Researcher: An exposed strand methionine sits amid the site on our target, a Weeksella response regulator. The target sequence is: MQILVVEDDKRISDFLTKGLEENGYLVTLCKTAEEVIENYLDLQWDLFIVDVMLPGIDGRQLVQTLRYKKITAPILMLSALNTV

The starting nanobody, numbered sequentially, is: QVQLVESGGGSVQAGGSLRLSCAASGNTSGIYQMGWFRQAPGKEREGVAALFVILNLAYYADSVKGRFTVSLDNAKNTVYLQMNSLKPEDTALYYCAAIEQEEDEEEGEFNLLDYWGQGTQVTVSA

Here is the predicted structure of the unmutated complex.
């Protein structure tokens, strides 16, 4: 029930947080992959939602890091339906 | 491979309603997002409504909020667009689209693929 959302665009993050919380999920929002790596890997997450386009360490690199650290929770990448 | 087939288009007078369907077939296990786009003559294609399938979370273009509803029948792998209070400016070719995500979990590598239907025409007369 706990979802970590990694998204630096406030419009997208507000939409996701509001919608997910209205569906009964607990949402934590990070704006960067660095913040996730530094502060949130010692917690248990049921789902990651990760924007591909992040400043600094990008979303693909974050996912590789999560899997390298043996985190097996599902990851959804934010996709082009809202950007194309 | 995923194939998308739209249906339900047609002609209606302003204020009327239509329901579009988009049936997904093939290997749909990686589809996590499905949605509707539209393209009117002489205009660029625009997003209308989309659903994060796993999360059942819907979002809409401002021009259709409160009038259109997207929904999913998981058992049939079919997404619907219920269009109410239709206006002439809603006249367009409506496309279904889907996003597939494949991951190599061992290496954390992703492949994102999009699929498009052929389109179904919606015509709203004044």
């Amino acid at each position: 029930m706990q979802i970590l959302v990694v998204e630096d665009d406030k419009r997208i993050s507000d939409f996701l947080t509001k919608g997910l919380e209205e569906n009964g999920y607990l949402v934590t929002l990070c704006k960067t992959a660095e913040e996730v790596i530094e502060n949130y890997l010692d917690l248990q997450w049921d789902l990651f939602i990760v924007d591909v386009m992040l400043p600094g360490i990008d979303g693909r690199q974050l996912v590789q890091t999560l899997r390298y650290k043996k985190i097996t929770a599902p990851i959804l990448m934010l996709s082009a339906l809202n950007t194309v | 491979q995923v194939q998308l087939v739209e249906s339900g288009g047609g002609s209606v007078q302003a204020g009327g309603s239509l329901r579009l369907s988009c049936a997904a077939s093939g290997n749909t296990s990686g589809i996590y997002q499905m949605g509707w786009f539209r393209q009117a003559p002489g205009k660029e294609r625009e997003g209308v409504a989309a659903l994060f399938v796993i999360l059942n979370l819907a979002y809409y273009a401002d021009s259709v909020k409160g009038r259109f509803t997207v929904s999913l029948d998981n058992a049939k792998n079919t997404v619907y667009l219920q269009m109410n209070s239709l206006k002439p400016e809603d006249t367009a070719l409506y496309y279904c689209a889907a996003i597939e995500q494949e991951e190599d979990e061992e290496e954390g590598e992703f492949n994102l693929l999009d699929y498009w239907g052929q389109g179904t025409q919606v015509t709203v007369s004044a």

How do they meet?

Modeller: The nanobody's CDR1 and CDR3 gather around target Met77, while CDR2 lies against the target helix bearing Phe15 and Leu20. Nothing here has been made or assayed; all structures and binding effects are predictions. Every substitution is in the nanobody, and each variant is compared with the template, the best design so far.

Researcher: True or false: the variant with p.Glu107Arg and p.Phe110Pro binds about as well as the template?

Modeller: False; it is predicted to bind worse, and has no reliable pose. In CDR3, Glu107 only grazes target Gln64, but Phe110 covers target Val63, Ile75 and Met77 and hydrogen-bonds to Arg60 through its backbone. Proline may distort that loop, though either substitution could be responsible.

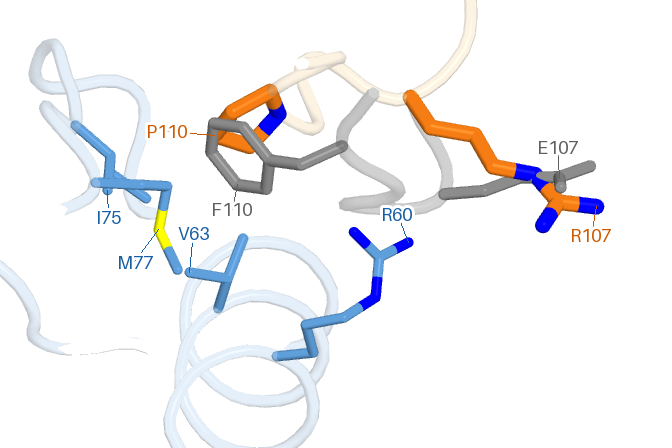
Substitutions p.Phe110Pro and p.Glu107Arg with target Arg60, Val63, Ile75 and Met77; old side chains are gray, new ones orange and target residues blue. The close-ups each come from a single predicted structure, whose polar contacts are dashed; the text counts only contacts that most of the models share.

Researcher: How would you categorise p.Tyr32Ser with p.Ala50Tyr?

Modeller: Affinity-enhancing in the prediction, so this becomes the template. In CDR1, Ser32 gives up tyrosine's grip on target Leu76 and Met77, but neighbouring Gln33 takes over hydrogen bonding to the Met77 backbone. In CDR2, Tyr50 rests against target Leu81, which alanine hardly reached, and framework Trp116 joins it. Better burial of that leucine plausibly helps.

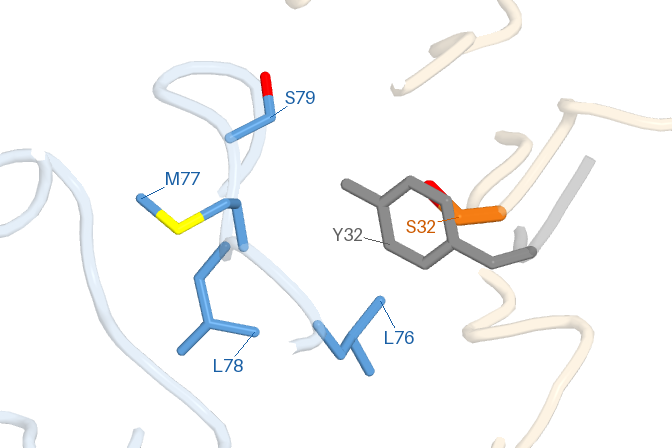
Substitution p.Tyr32Ser beside target Leu76, Met77, Leu78 and Ser79.

Researcher: What do p.Leu57Phe and p.Gly108Glu do to binding?

Modeller: They are predicted to weaken it. At CDR2 position 57, phenylalanine keeps target Gly19 and Leu20 but trades Phe15 for Asn23, suggesting a poorer fit against the helix. CDR3's Glu108 adds a backbone hydrogen bond to target Gln64, apparently insufficient compensation.

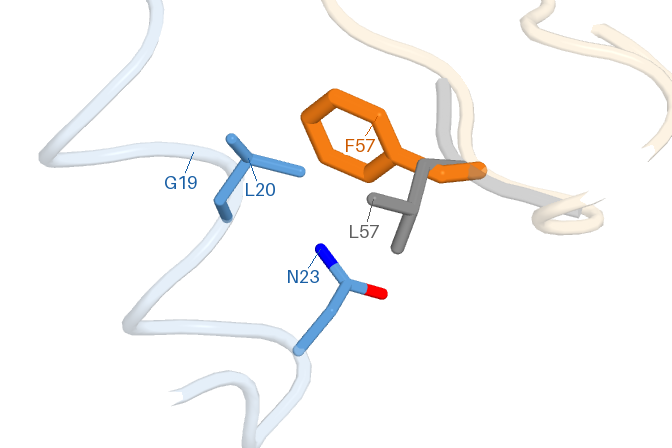
Substitution p.Leu57Phe near target Gly19, Leu20 and Asn23, with the old binder laid onto the new pose.

Researcher: True or false: p.Phe52Leu with p.Tyr59Val binds much like the template?

Modeller: True, as modelled; the template stays. In CDR2, Leu52 meets target Leu76 instead of Phe15, Leu16 and Leu78. Val59 retains target Phe15 but loses Ile12 and Val84. Smaller hydrophobic residues seem tolerated here.

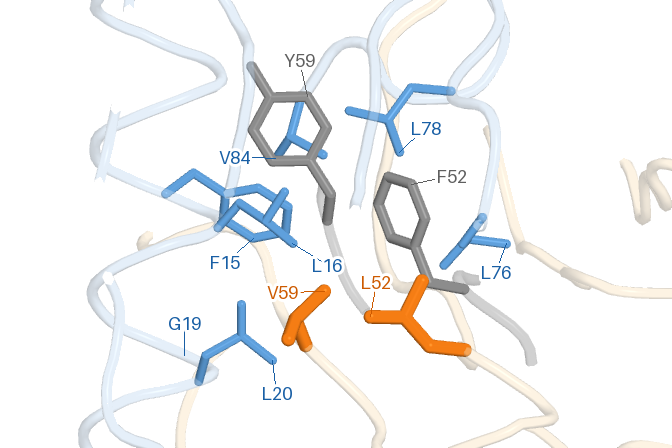
Substitutions p.Phe52Leu and p.Tyr59Val with target Phe15, Leu16, Leu76, Leu78 and Val84.

Researcher: Which category fits p.Gln33Asn with p.Ile99Pro?

Modeller: Strongly affinity-reducing by prediction, with no dependable pose. The shorter asparagine may miss the target Met77 backbone that Gln33 reaches. Proline could also disturb the base of CDR3, where Ile99 touches target Ser79 and Leu81.

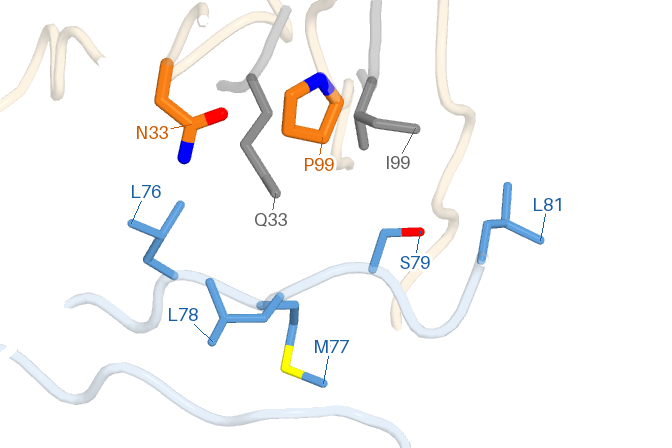
Substitutions p.Gln33Asn and p.Ile99Pro beside target Met77, Ser79 and Leu81.

Researcher: What happens with p.Glu103Ser and p.Phe110Asp?

Modeller: Predicted binding holds steady, and neither is kept. CDR3 loses Glu103's salt bridge to target Arg67, but Asp110 forms a replacement. That may offset losing phenylalanine's contact with target Val63 and Ile75.

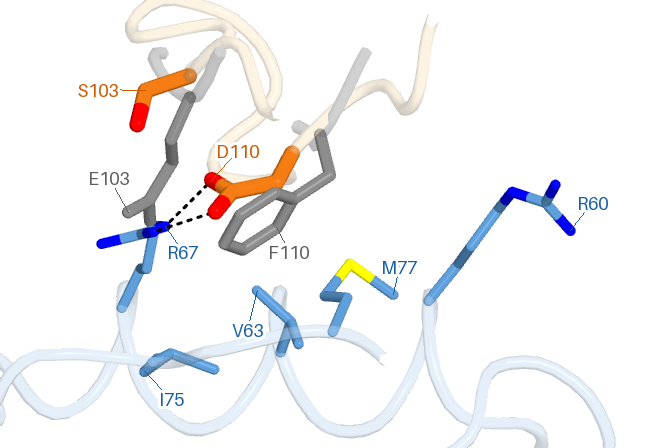
Substitutions p.Phe110Asp and p.Glu103Ser near target Val63, Arg67, Ile75 and Met77.

Researcher: Suppose I claim that p.Tyr59Leu with p.Glu103Arg matches the template. Is that true?

Modeller: True, approximately, in the prediction, so the template stands. The pose shifts, with Leu59 touching target Phe15 and Gly19 rather than Ile12, Phe15 and Val84. Arg103 makes no lasting contact, so the salt bridge to target Arg67 appears dispensable here.

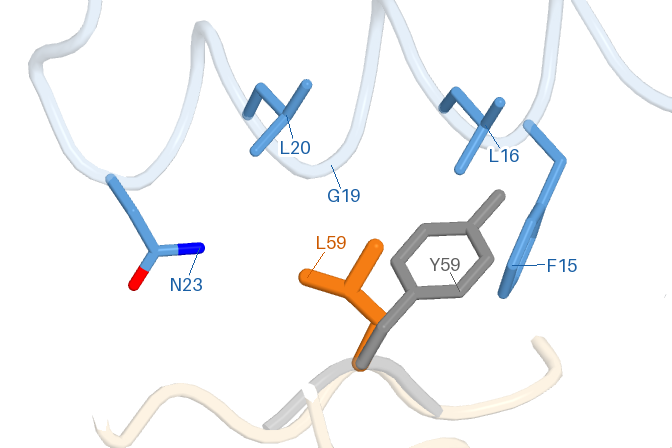
Substitution p.Tyr59Leu near target Phe15 and Gly19, with the old binder laid onto the new pose.

Researcher: How do you class p.Ile99Phe with p.Glu107Ala?

Modeller: Affinity-neutral as computed, and not adopted. Phe99 keeps target Ser79 but exchanges Leu81 for Ala80. Framework Phe37 and Trp116 also leave that leucine, perhaps balanced by Tyr50's new hydrogen bond to the target Ser79 backbone. Position 107 remains peripheral.

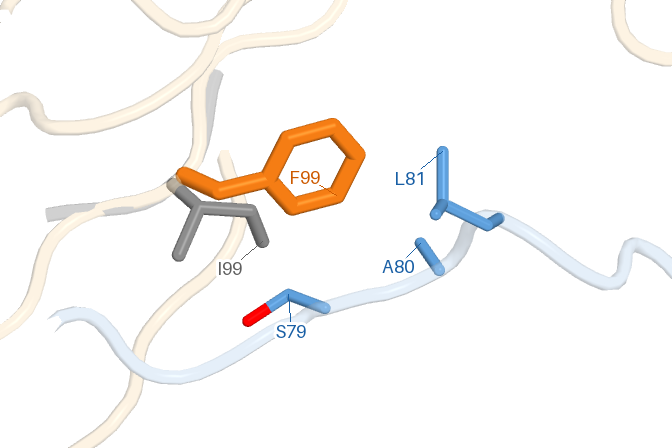
Substitution p.Ile99Phe beside target Ser79, Ala80 and Leu81.

Researcher: What do p.Phe52Tyr and p.Tyr59Gln do?

Modeller: They greatly strengthen predicted binding, giving a new template. Tyr52 preserves the ring's contacts with target Phe15, Leu16 and Leu78 and adds a hydrogen bond to Asn82. Gln59 bonds to that same asparagine while retaining target Phe15 and Val84. The framework Gly47 backbone also bonds to target Thr83. Together, these polar links probably secure the target loop.

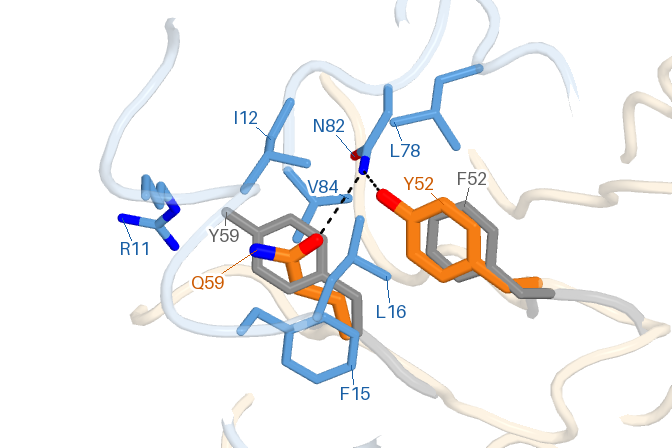
Substitutions p.Phe52Tyr and p.Tyr59Gln with target Phe15, Leu16, Leu78, Asn82 and Val84.

Researcher: True or false: p.Gln33Tyr with p.Asn111Gln leaves binding about equal?

Modeller: False; predicted binding is far worse. Gln33 bonds to the backbone of target Met77 and Ser79. Tyrosine keeps only the Met77 bond and presses against target Leu76, Leu78 and Asn82. Its bulk may disturb the loop, since Tyr52 switches to the target Asn82 backbone and Gly47 releases Thr83. CDR3 position 111 loses only a faint touch on target Arg60.

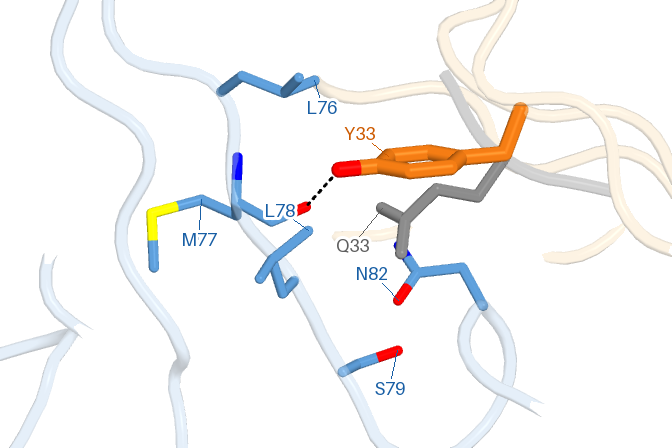
Substitution p.Gln33Tyr among target Leu76, Met77, Leu78, Ser79 and Asn82.

Researcher: How would you categorise p.Tyr52Phe with p.Glu105Pro?

Modeller: Sharply affinity-reducing in the model. Without the hydroxyl, position 52 loses its bond to target Asn82, and its contact with Phe15 goes too. The Gly47 bond to target Thr83 also disappears. CDR3 position 105 merely skims target Arg67 either way, so I suspect the hydroxyl, without excluding the proline.

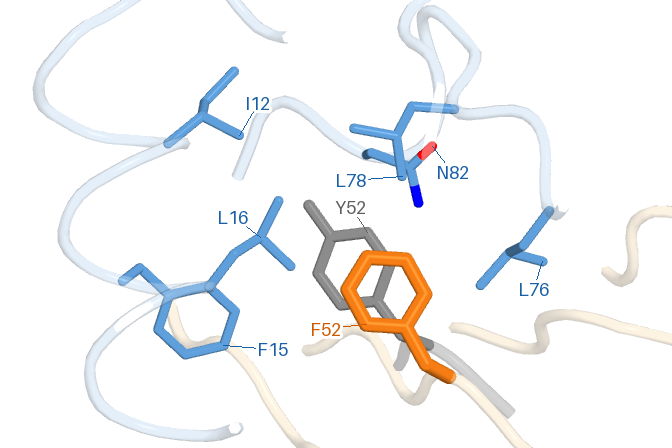
Substitution p.Tyr52Phe near target Phe15, Leu16, Leu78 and Asn82.

Researcher: What is the effect of p.Gln33Met with p.Ile54Trp?

Modeller: Predicted binding weakens. Methionine cannot reproduce glutamine's hydrogen bonds to the target backbone, and both Tyr52 and Gln59 lose their bonds to target Asn82. In CDR2, Trp54 touches target Leu76 as isoleucine does, gaining no new partner for its size.

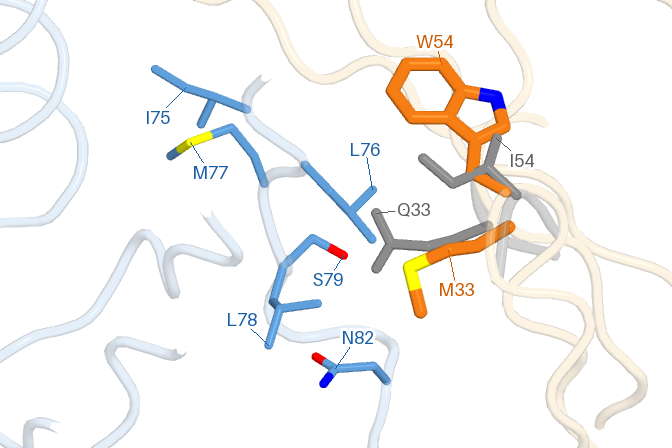
Substitutions p.Gln33Met and p.Ile54Trp beside target Leu76, Met77, Ser79 and Asn82.

Researcher: True or false: p.Leu55Ala with p.Leu112Gln binds on a par with the template?

Modeller: False; it is expected to bind worse. CDR2's Leu55 nestles among target Leu20, Ile49 and Leu76, a patch alanine scarcely reaches. In CDR3, Gln112 replaces leucine's packing against target Val52, Met77 and Ser79 with a hydrogen bond to the Met77 backbone. Lost hydrophobic contact is the likely cost.

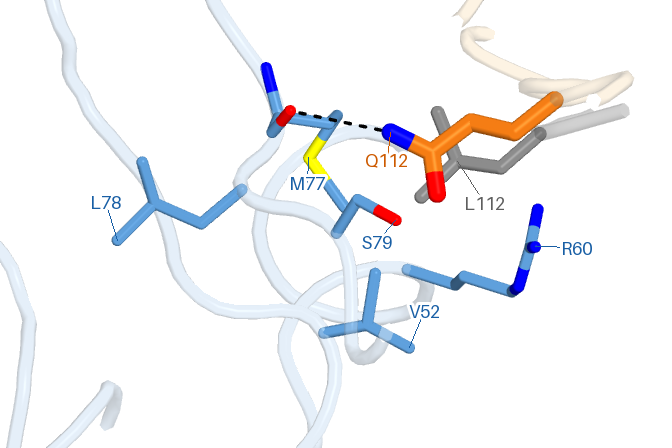
Substitution p.Leu112Gln near target Val52, Met77 and Ser79.

Researcher: Where do you place p.Leu55His with p.Ile99Phe?

Modeller: Heavily affinity-reducing by prediction, without a trustworthy pose. Histidine brings a polar ring to leucine's hydrophobic patch on the target. Phe99 appears in a neutral variant on an earlier template, which makes His55 the likelier cause.

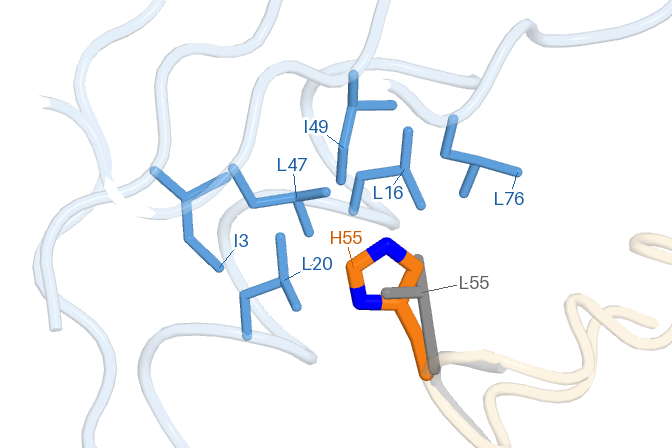
Substitution p.Leu55His near target Leu20, Ile49 and Leu76, with the variant laid onto the earlier design's pose.

Researcher: What do p.Gln33Met and p.Leu57Tyr do to binding?

Modeller: They weaken it greatly in the model. Met33 again lacks glutamine's hydrogen bonds. Tyr57 bonds to the target Gly19 backbone but, like phenylalanine there, leaves Phe15 for Asn23. Tyr52 also loses target Phe15 and Leu78, so the larger ring may unseat CDR2.

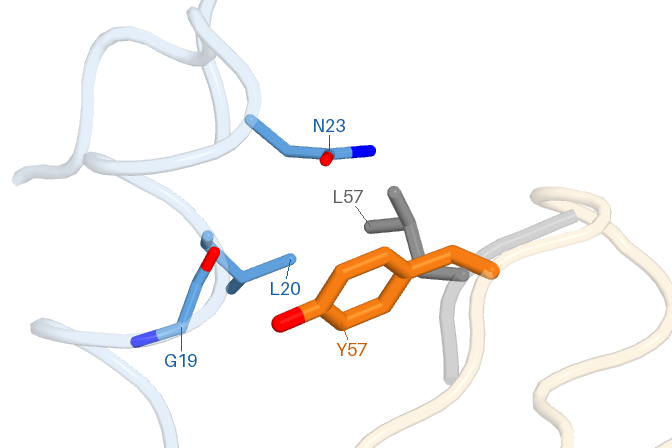
Substitution p.Leu57Tyr near target Gly19, Leu20 and Asn23, with the old binder laid onto the new pose.

Researcher: True or false: p.Gln33Glu with p.Phe110Ile binds about as well as the template?

Modeller: False; it is predicted to bind better and becomes the template. Glu33 gives up target Met77 and hydrogen-bonds to both the backbone and side chain of Ser79, a pairing suited to a carboxylate. Ile110 still covers target Val63, Ile75 and Met77, though the backbone bond to Arg60 goes. Neither substitution can be credited alone.

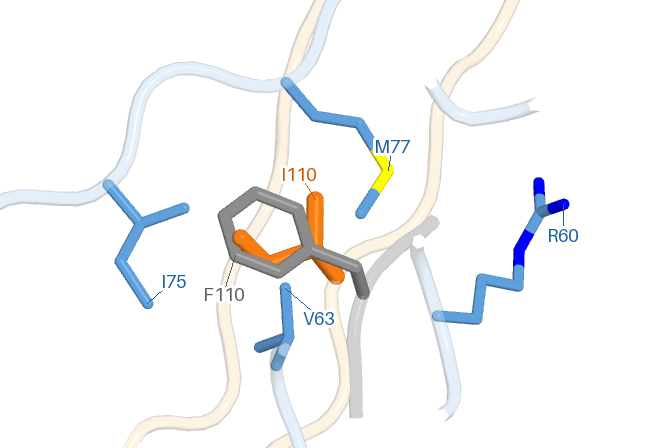
Substitution p.Phe110Ile with target Arg60, Val63, Ile75 and Met77.

Researcher: Which category suits p.Tyr50Gln with p.Glu103Tyr?

Modeller: Strongly affinity-reducing, as computed. Gln50 keeps target Leu81 but loses Asn82, while Gln59 and Gly47 lose their bonds to the same target loop. Tyr103 leans on target Arg67 without a salt bridge. Earlier variants tolerate losing that bridge, so the missing ring at 50 may matter more.

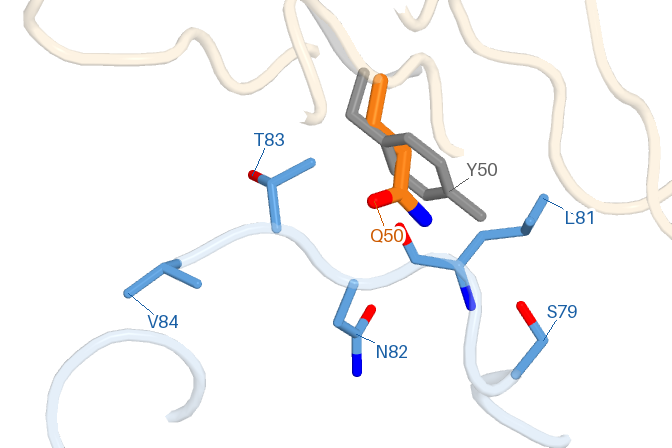
Substitution p.Tyr50Gln beside target Leu81, Asn82, Thr83 and Val84.

Researcher: What happens with p.Gln59Tyr and p.Glu105Pro?

Modeller: Predicted binding weakens. Tyr59 retains target Phe15 and Val84 but hydrogen-bonds to Arg11 instead of Asn82, seemingly a poorer exchange. Pro105 has no stable target contact, though it could affect the shape of CDR3.

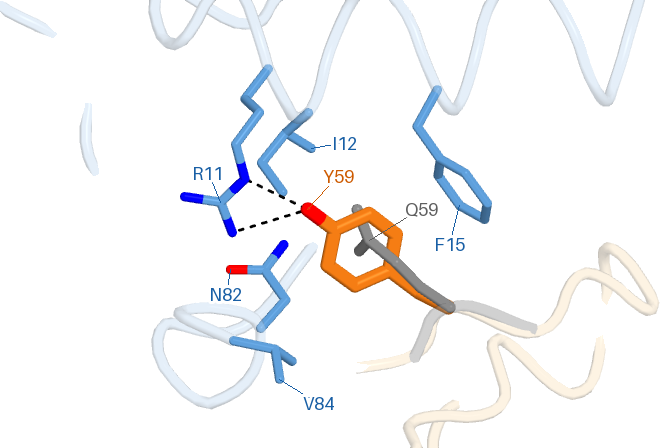
Substitution p.Gln59Tyr near target Arg11, Phe15, Asn82 and Val84.

Researcher: Which design is best overall?

Modeller: The one carrying p.Tyr32Ser, p.Gln33Glu, p.Ala50Tyr, p.Phe52Tyr, p.Tyr59Gln and p.Phe110Ile. It is predicted to bind far better than the start, with a confidently modelled interface. Its sequence is: QVQLVESGGGSVQAGGSLRLSCAASGNTSGISEMGWFRQAPGKEREGVAYLYVILNLAQYADSVKGRFTVSLDNAKNTVYLQMNSLKPEDTALYYCAAIEQEEDEEEGEINLLDYWGQGTQVTVSA

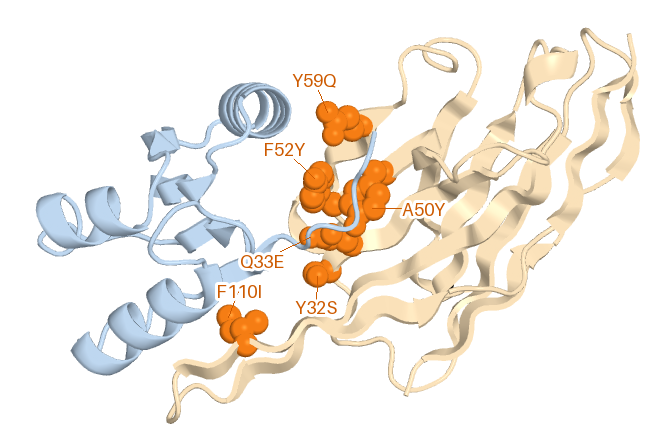
The final complex, with the target pale blue, the binder pale orange and side chains that differ from the start as orange spheres.

Researcher: What does this target want from a binder?

Modeller: The predictions favor hydrophobic coverage combined with well-placed hydrogen bonds to the target loop from Ser79 to Val84. On the nanobody, that means Glu33 for target Ser79, Tyr52 and Gln59 for Asn82, and Tyr50 against Leu81. Leucines at 55, 57 and 112 and isoleucine at 110 suit the target's hydrophobic helix and strand surfaces, while Gln101 bonds to the exposed strand backbone. The salt bridge to target Arg67 seems optional.

Because substitutions come in pairs, the warnings are inferences: avoid tyrosine, methionine or asparagine at 33, aromatic rings at 57, small or polar residues at 55, proline in CDR3, and changes that break the hydrogen bonds to target Asn82.